The target is a protein annotated as a predicted amidophosphoribosyltransferase, or possibly one domain of it.

Target sequence: MPPFSPPVARSLPAVPPVLAGWLADAASLLLPVSCAGCGAPDHVVCPACRVELAPRLATVRAAPVPVPVVVALEYGGAVARVLSAVKEHGRTDALRLLAPAMRAALSRTPAGRGPTDVAIVTMPSARAAVRRRGYRPVDLLVQSAGHRVRRPAGLVLIRAIADQAGLSAAERHTNLRGAMRASETLRGRRVLLVDDVLTTGSTLAEGCRAVSERGGIVVGATCLARTAKRKEIEGK

Starting nanobody (VHH), numbered sequentially rather than by an antibody scheme: QVQLVESGGGLVQAGGSLRLSCAASGSTEYGYYMGWYRQAPGKQRELVAAIFRGGFKTYADSVKGRFTLSRDNAKNTVYLQMNSLKPEDTAVYYCNVLTNLEYWGQGTQVTVSS

All structures and binding outcomes here are computed predictions, not measurements.

## Design 1: L98Q

For this binder, L98Q is predicted to hinder binding. The mutation replaces a hydrophobic leucine in CDR3 with a polar amide, which is costlier to bury unless it finds hydrogen-bond partners. Neither version settles into a reliable position on the target, so no specific contact explains the decline. The starting nanobody remains the parent sequence, meaning the best so far and the one on which the next mutation is made.

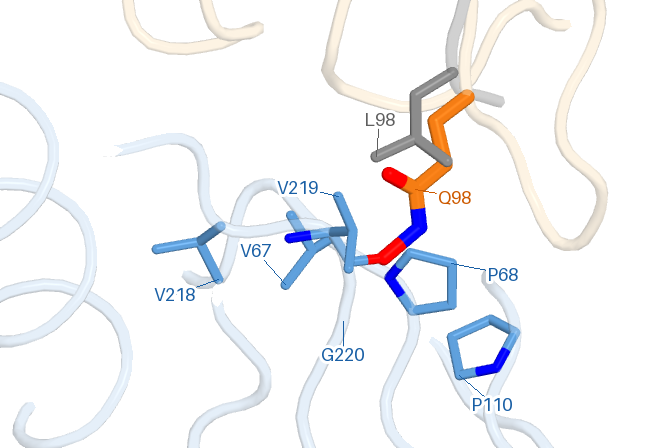
Close-up of L98Q, with the old side chain in gray, the new one in orange, and target residues including V67, P68, V218 and V219 in blue. Here and below, any dashes link polar atoms that lie close in one sampled model; only those that persist from model to model count as bonds in the text.

## Design 2: R53Y

Should R53Y be made, recognition of the target is expected to deteriorate. This CDR2 position gives up a flexible, positively charged side chain for a neutral aromatic ring. The binder's placement is uncertain before and after, so the effect of losing the charge cannot be separated from that of adding the ring. The parent sequence keeps R53.

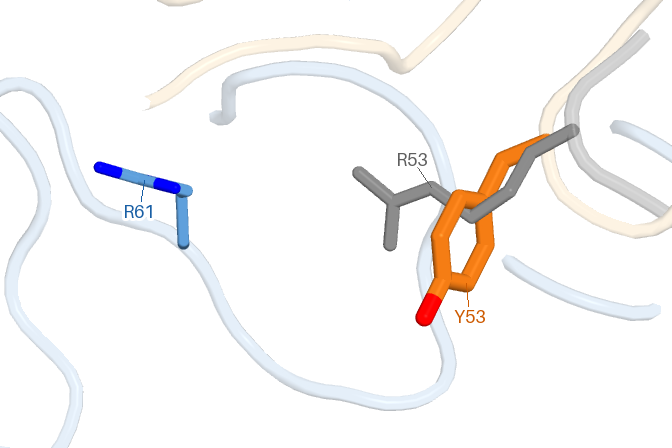
The binder's R53Y mutation, shown with target R61.

## Design 3: Y32Q

For the Y32Q variant, modelled binding to the target deteriorates. Glutamine preserves some hydrogen-bonding capacity at this CDR1 position but lacks the broad, flat face of tyrosine. The ring may be useful, although neither sequence yields a complex dependable enough to show how. The mutation is dropped.

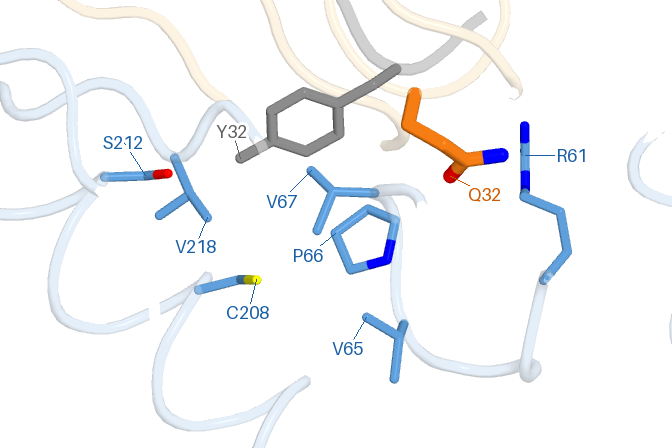
Y32Q in the binder, with target residues including R61, V65, P66 and V67.

## Design 4: F56Y

The sequence containing F56Y is predicted to bind the target more loosely than the parent sequence. The mutation keeps the aromatic ring in CDR2 and adds only a hydroxyl, making the tip longer and more polar. Both models leave the binding arrangement unresolved, and the reason for the penalty is unknown. F56 stays in place.

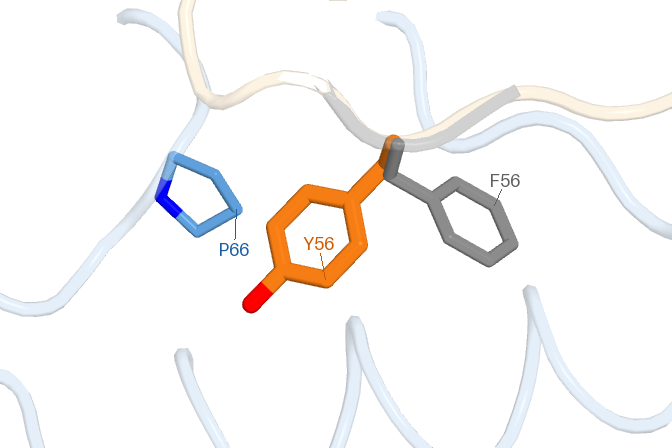
F56Y and target P66, with the old binder laid onto the new pose.

## Design 5: R53S

The R53S variant is built from the parent sequence and is computed to be the weaker binder of the two. Serine removes both the charge and most of the length of this CDR2 side chain, and the binder still has no well-defined position on the target. Because a small and a large neutral replacement both fall short, arginine's charge or flexible reach may matter. The mutation is not retained.

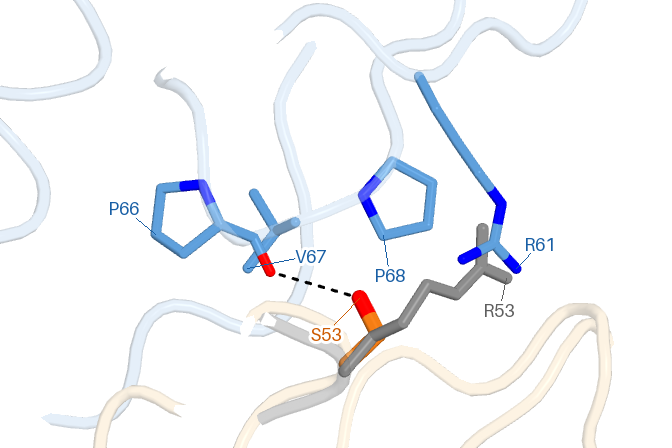
R53S with target R61, P66, V67 and P68, the old binder being superimposed on the new pose.

## Design 6: Y32L

In this binder, Y32L hinders predicted binding. Leucine offers CDR1 a branched hydrophobic group in place of the phenol ring. There are no trustworthy contacts to compare, but the result, taken with Y32Q, suggests that neither polarity nor hydrophobicity alone substitutes for tyrosine. The parent sequence is unchanged.

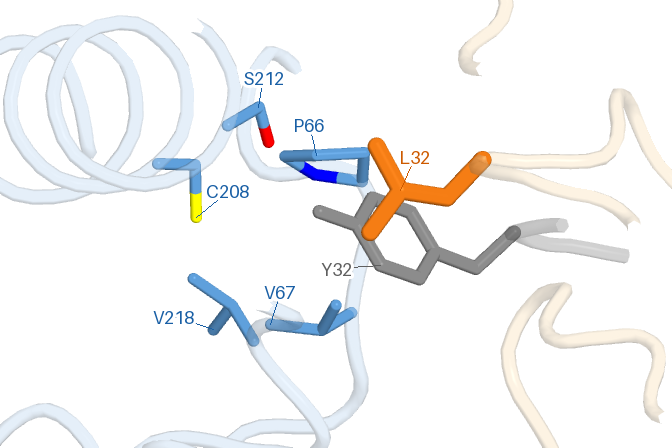
The Y32L mutation, drawn with target P66, V67, C208, S212 and V218.

## Design 7: Y32E

If Y32E is made, recognition of the target is predicted to worsen. Glutamate removes the CDR1 ring and introduces a negative charge, and the docking remains ambiguous. Polar, aliphatic and acidic replacements all fare worse than tyrosine, which points tentatively to the loss of its phenol group as the common cause. Y32 is kept.

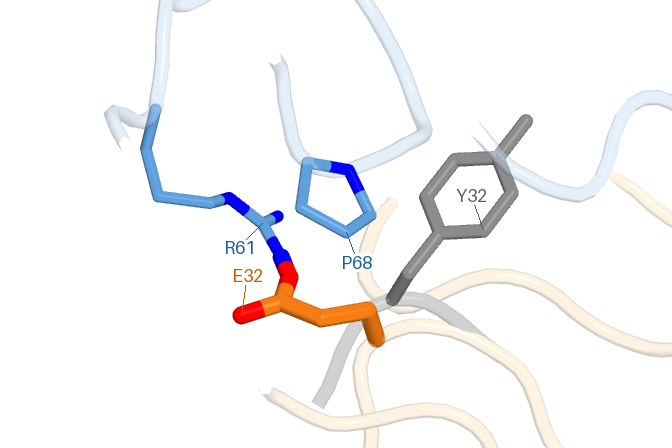
Y32E alongside target R61 and P68, with the old binder overlaid on the new pose.

## Design 8: L98V

For the L98V variant, computed binding to the target declines. Valine keeps this CDR3 position hydrophobic but is shorter and branches closer to the backbone. Together with L98Q, this suggests that leucine's shape and nonpolar character both contribute, though no reliable complex is available to confirm it. The parent sequence retains L98.

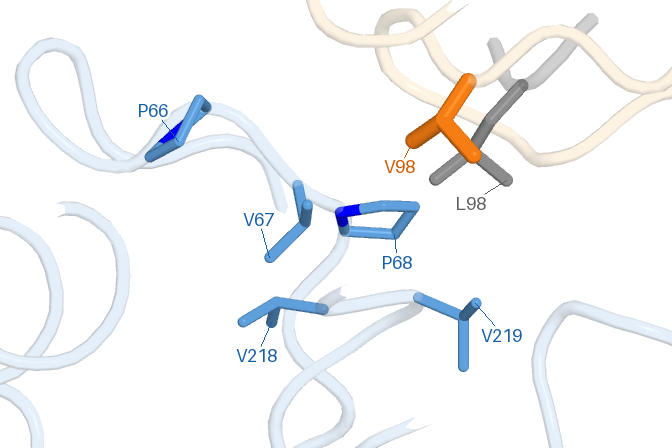
L98V in the binder, shown with target P66, V67, P68, V218 and V219.

## Design 9: E29F

The sequence containing E29F is expected to hold the target more loosely than the parent sequence does. An acidic CDR1 side chain that is comfortable in water becomes a large hydrophobic ring. Neither binder can be placed on the target with confidence, so contacts offer no explanation. The mutation is set aside.

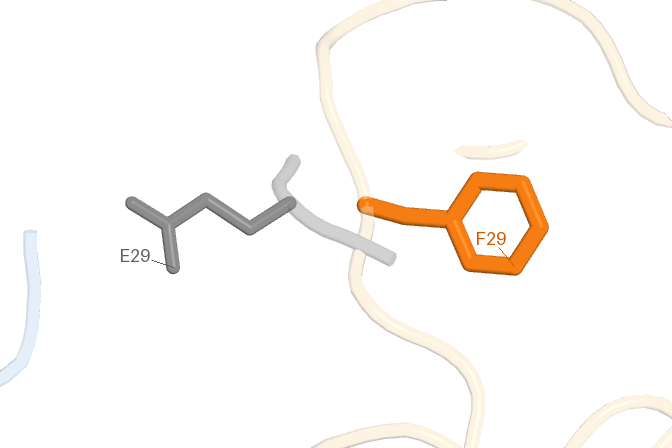
Close-up of E29F, with no target residue near enough to be drawn.

## Design 10: F52Y

The F52Y variant is built from the parent sequence and is predicted to be by far the stronger binder. With phenylalanine at this CDR2 position, the nanobody has no settled place on the target. With tyrosine, a defined complex appears, in which Y52 rests against target P66 and V67 and forms a hydrogen bond to the backbone of target V218.

The hydroxyl is the only chemical difference, so this bond probably anchors the ring against the nonpolar proline and valine. The same addition is unfavorable at binder position 56, which suggests that a hydroxyl pays off where a partner is suitably placed. F52Y is carried forward in the new parent sequence.

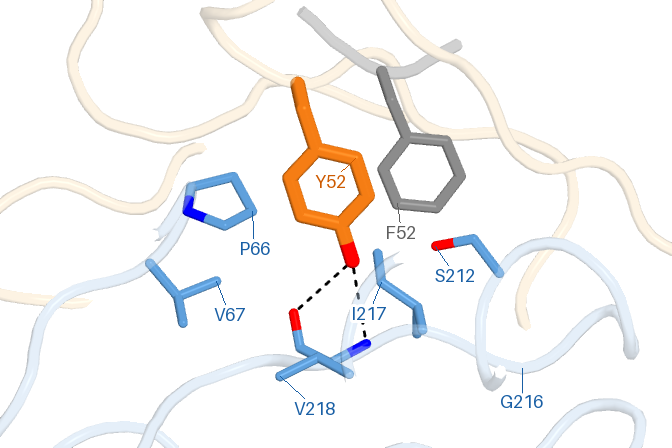
F52Y among target P66, V67, S212, G216, I217 and V218.

## Design 11: N100D

Carrying N100D, the binder forms a modelled interaction with the target that roughly matches that of the parent sequence. The CDR3 asparagine only grazes target P110, and the similarly sized aspartate does the same. The position appears to lie at the margin of the interface, where a negative charge gains no partner and disturbs little. With no clear advantage, the mutation is not adopted.

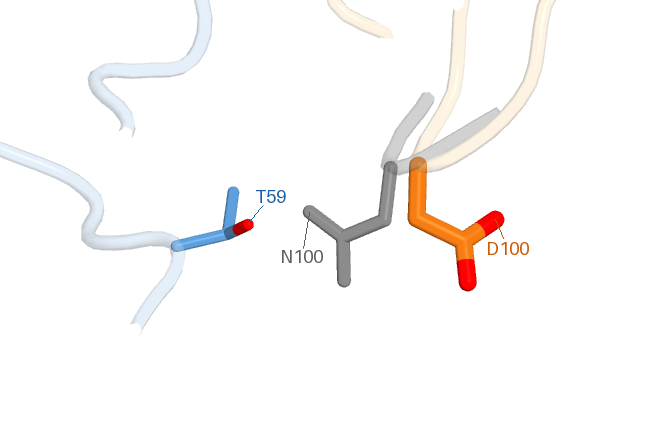
The binder's N100D mutation, drawn with target T59.

## Design 12: G54N

For this binder, G54N is predicted to help binding greatly. The CDR2 glycine makes no consistent contact with the target, whereas asparagine lies against target P66, the proline that binder Y52 also engages. Elsewhere, binder F56 gains contact with target R209, while binder L98 loses its contact with target V219.

Adding a side chain plausibly lets CDR2 cover more of the target loop around P66. Since other contacts shift too, some of the gain may come from an adjustment in how the nanobody sits. G54N joins F52Y in the parent sequence.

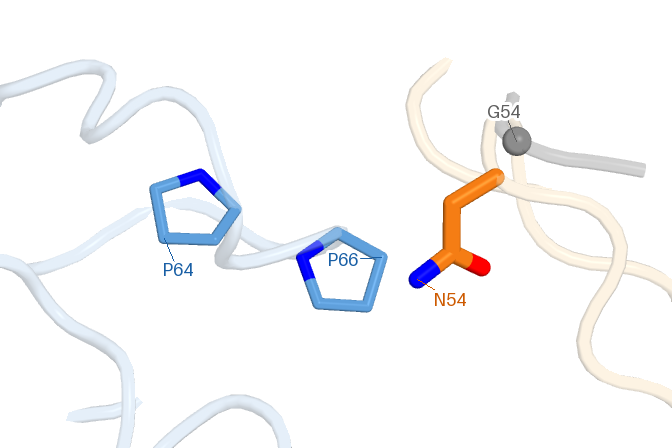
G54N in the binder, with target P64 and P66.

## Design 13: Y52F

Should Y52F be made, recognition of the target is expected to deteriorate sharply. The mutation restores the original CDR2 residue while keeping N54. Tyrosine contacts target P66 and V67 and hydrogen-bonds to the V218 backbone, but phenylalanine loses these interactions and meets target I217 instead.

The change spreads across the interface. Binder N54, F56 and T58 part from target P66, R209 and S212, respectively. In exchange, binder E29 forms a salt bridge with target R61, and binder F56 and L98 reach target S212 and V219, respectively. These new contacts do not make up for the loss, supporting the inference that the Y52 hydroxyl holds CDR2 in register. The parent sequence keeps Y52.

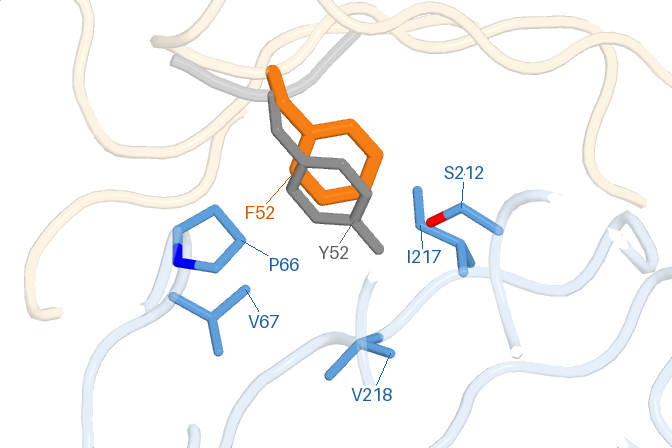
Y52F shown with target P66, V67, S212, I217 and V218.

## Design 14: E102Y

For the E102Y variant, predicted binding to the target falls steeply. In the parent sequence, this CDR3 glutamate forms a salt bridge with target R190. Tyrosine cannot supply the complementary charge, and the variant no longer adopts a reliable position on the target. The salt bridge probably serves as another anchor, although the bulk of the new ring could also contribute to the loss. E102 is retained.

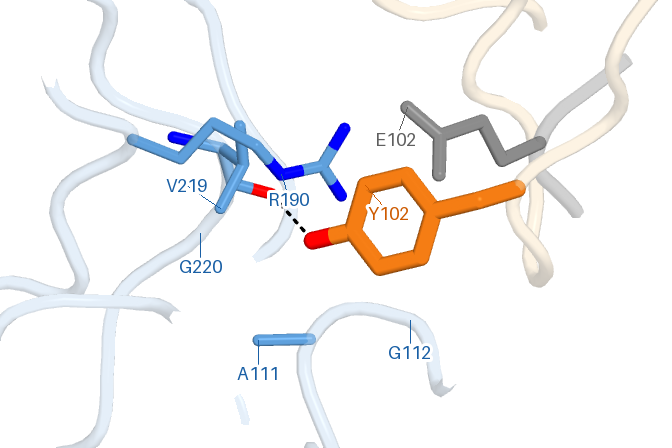
The E102Y mutation, with target A111, G112, R190, V219 and G220.

## Design 15: F56L

The sequence containing F56L is predicted to bind the target more tightly than the parent sequence. Phenylalanine at this CDR2 position lies against C208 and R209 on a target helix. Leucine preserves those contacts and adds target S212, while L47 in the binder's framework gains contact with target G216.

A smaller, branched side chain may follow the helix surface better than a rigid ring and let the framework settle closer. That reading is compatible with the poorer result for the larger F56Y, although that design lacks a defined complex. F56L is carried forward.

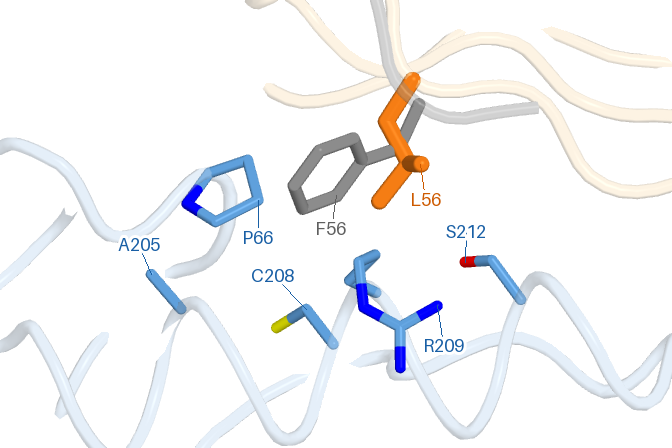
F56L in the binder, with target P66, A205, C208, R209 and S212.

## Best design

The best design overall carries F52Y, G54N and F56L, all in CDR2. It is predicted to bind far better than the starting nanobody, and its interface is modelled with confidence.

Final sequence: QVQLVESGGGLVQAGGSLRLSCAASGSTEYGYYMGWYRQAPGKQRELVAAIYRNGLKTYADSVKGRFTLSRDNAKNTVYLQMNSLKPEDTAVYYCNVLTNLEYWGQGTQVTVSS

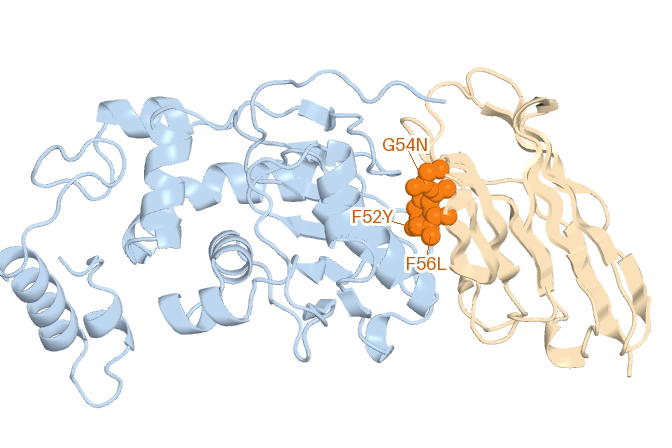
The whole final complex, with the target in pale blue, the binder in pale orange, and side chains that differ from the start as orange spheres.

## What the predictions favor

The predictions favor a binder whose CDR2 spans the target loop around P66, the helix bearing C208 to S212, and the segment from G216 to V219. The clearest preference is for tyrosine at binder position 52, which combines a ring for target P66 and V67 with a hydroxyl for the V218 backbone. Asparagine at binder position 54 extends the coverage of target P66 and is much preferred to glycine. At position 56, which faces the target helix, the aliphatic leucine is preferred to an aromatic ring. In CDR3, the models favor an acidic residue at position 102 to pair with target R190.

Binder Y32, R53 and L98 are also worth preserving. In the final model, Y32 lies across target R61, P66, V67 and P68, and L98 meets target P68. R53 hydrogen-bonds to the backbone of target V65 and rests against target R61 despite their like charges. These contacts may explain the preference for an aromatic ring at 32, arginine at 53 and leucine at 98, but the alternatives were tested only before a defined complex emerged.

Other binder residues complete the modelled interface, though no mutation tests their importance. Y33 covers target I217 and V219, L47 meets target G216 and I217, and R45 and W104 contact target P115. Among the polar contacts, binder T58 hydrogen-bonds to the backbone of target S212 and G216, Y37 hydrogen-bonds to target R190, and D61 forms a salt bridge with target R187.

Binder position 100 accepts asparagine or aspartate about equally, whereas phenylalanine at 29 is disfavored in the starting sequence for reasons the contacts do not reveal. Above all, the predictions argue against removing the hydroxyl of binder Y52 or trading the charge of E102 for a neutral ring.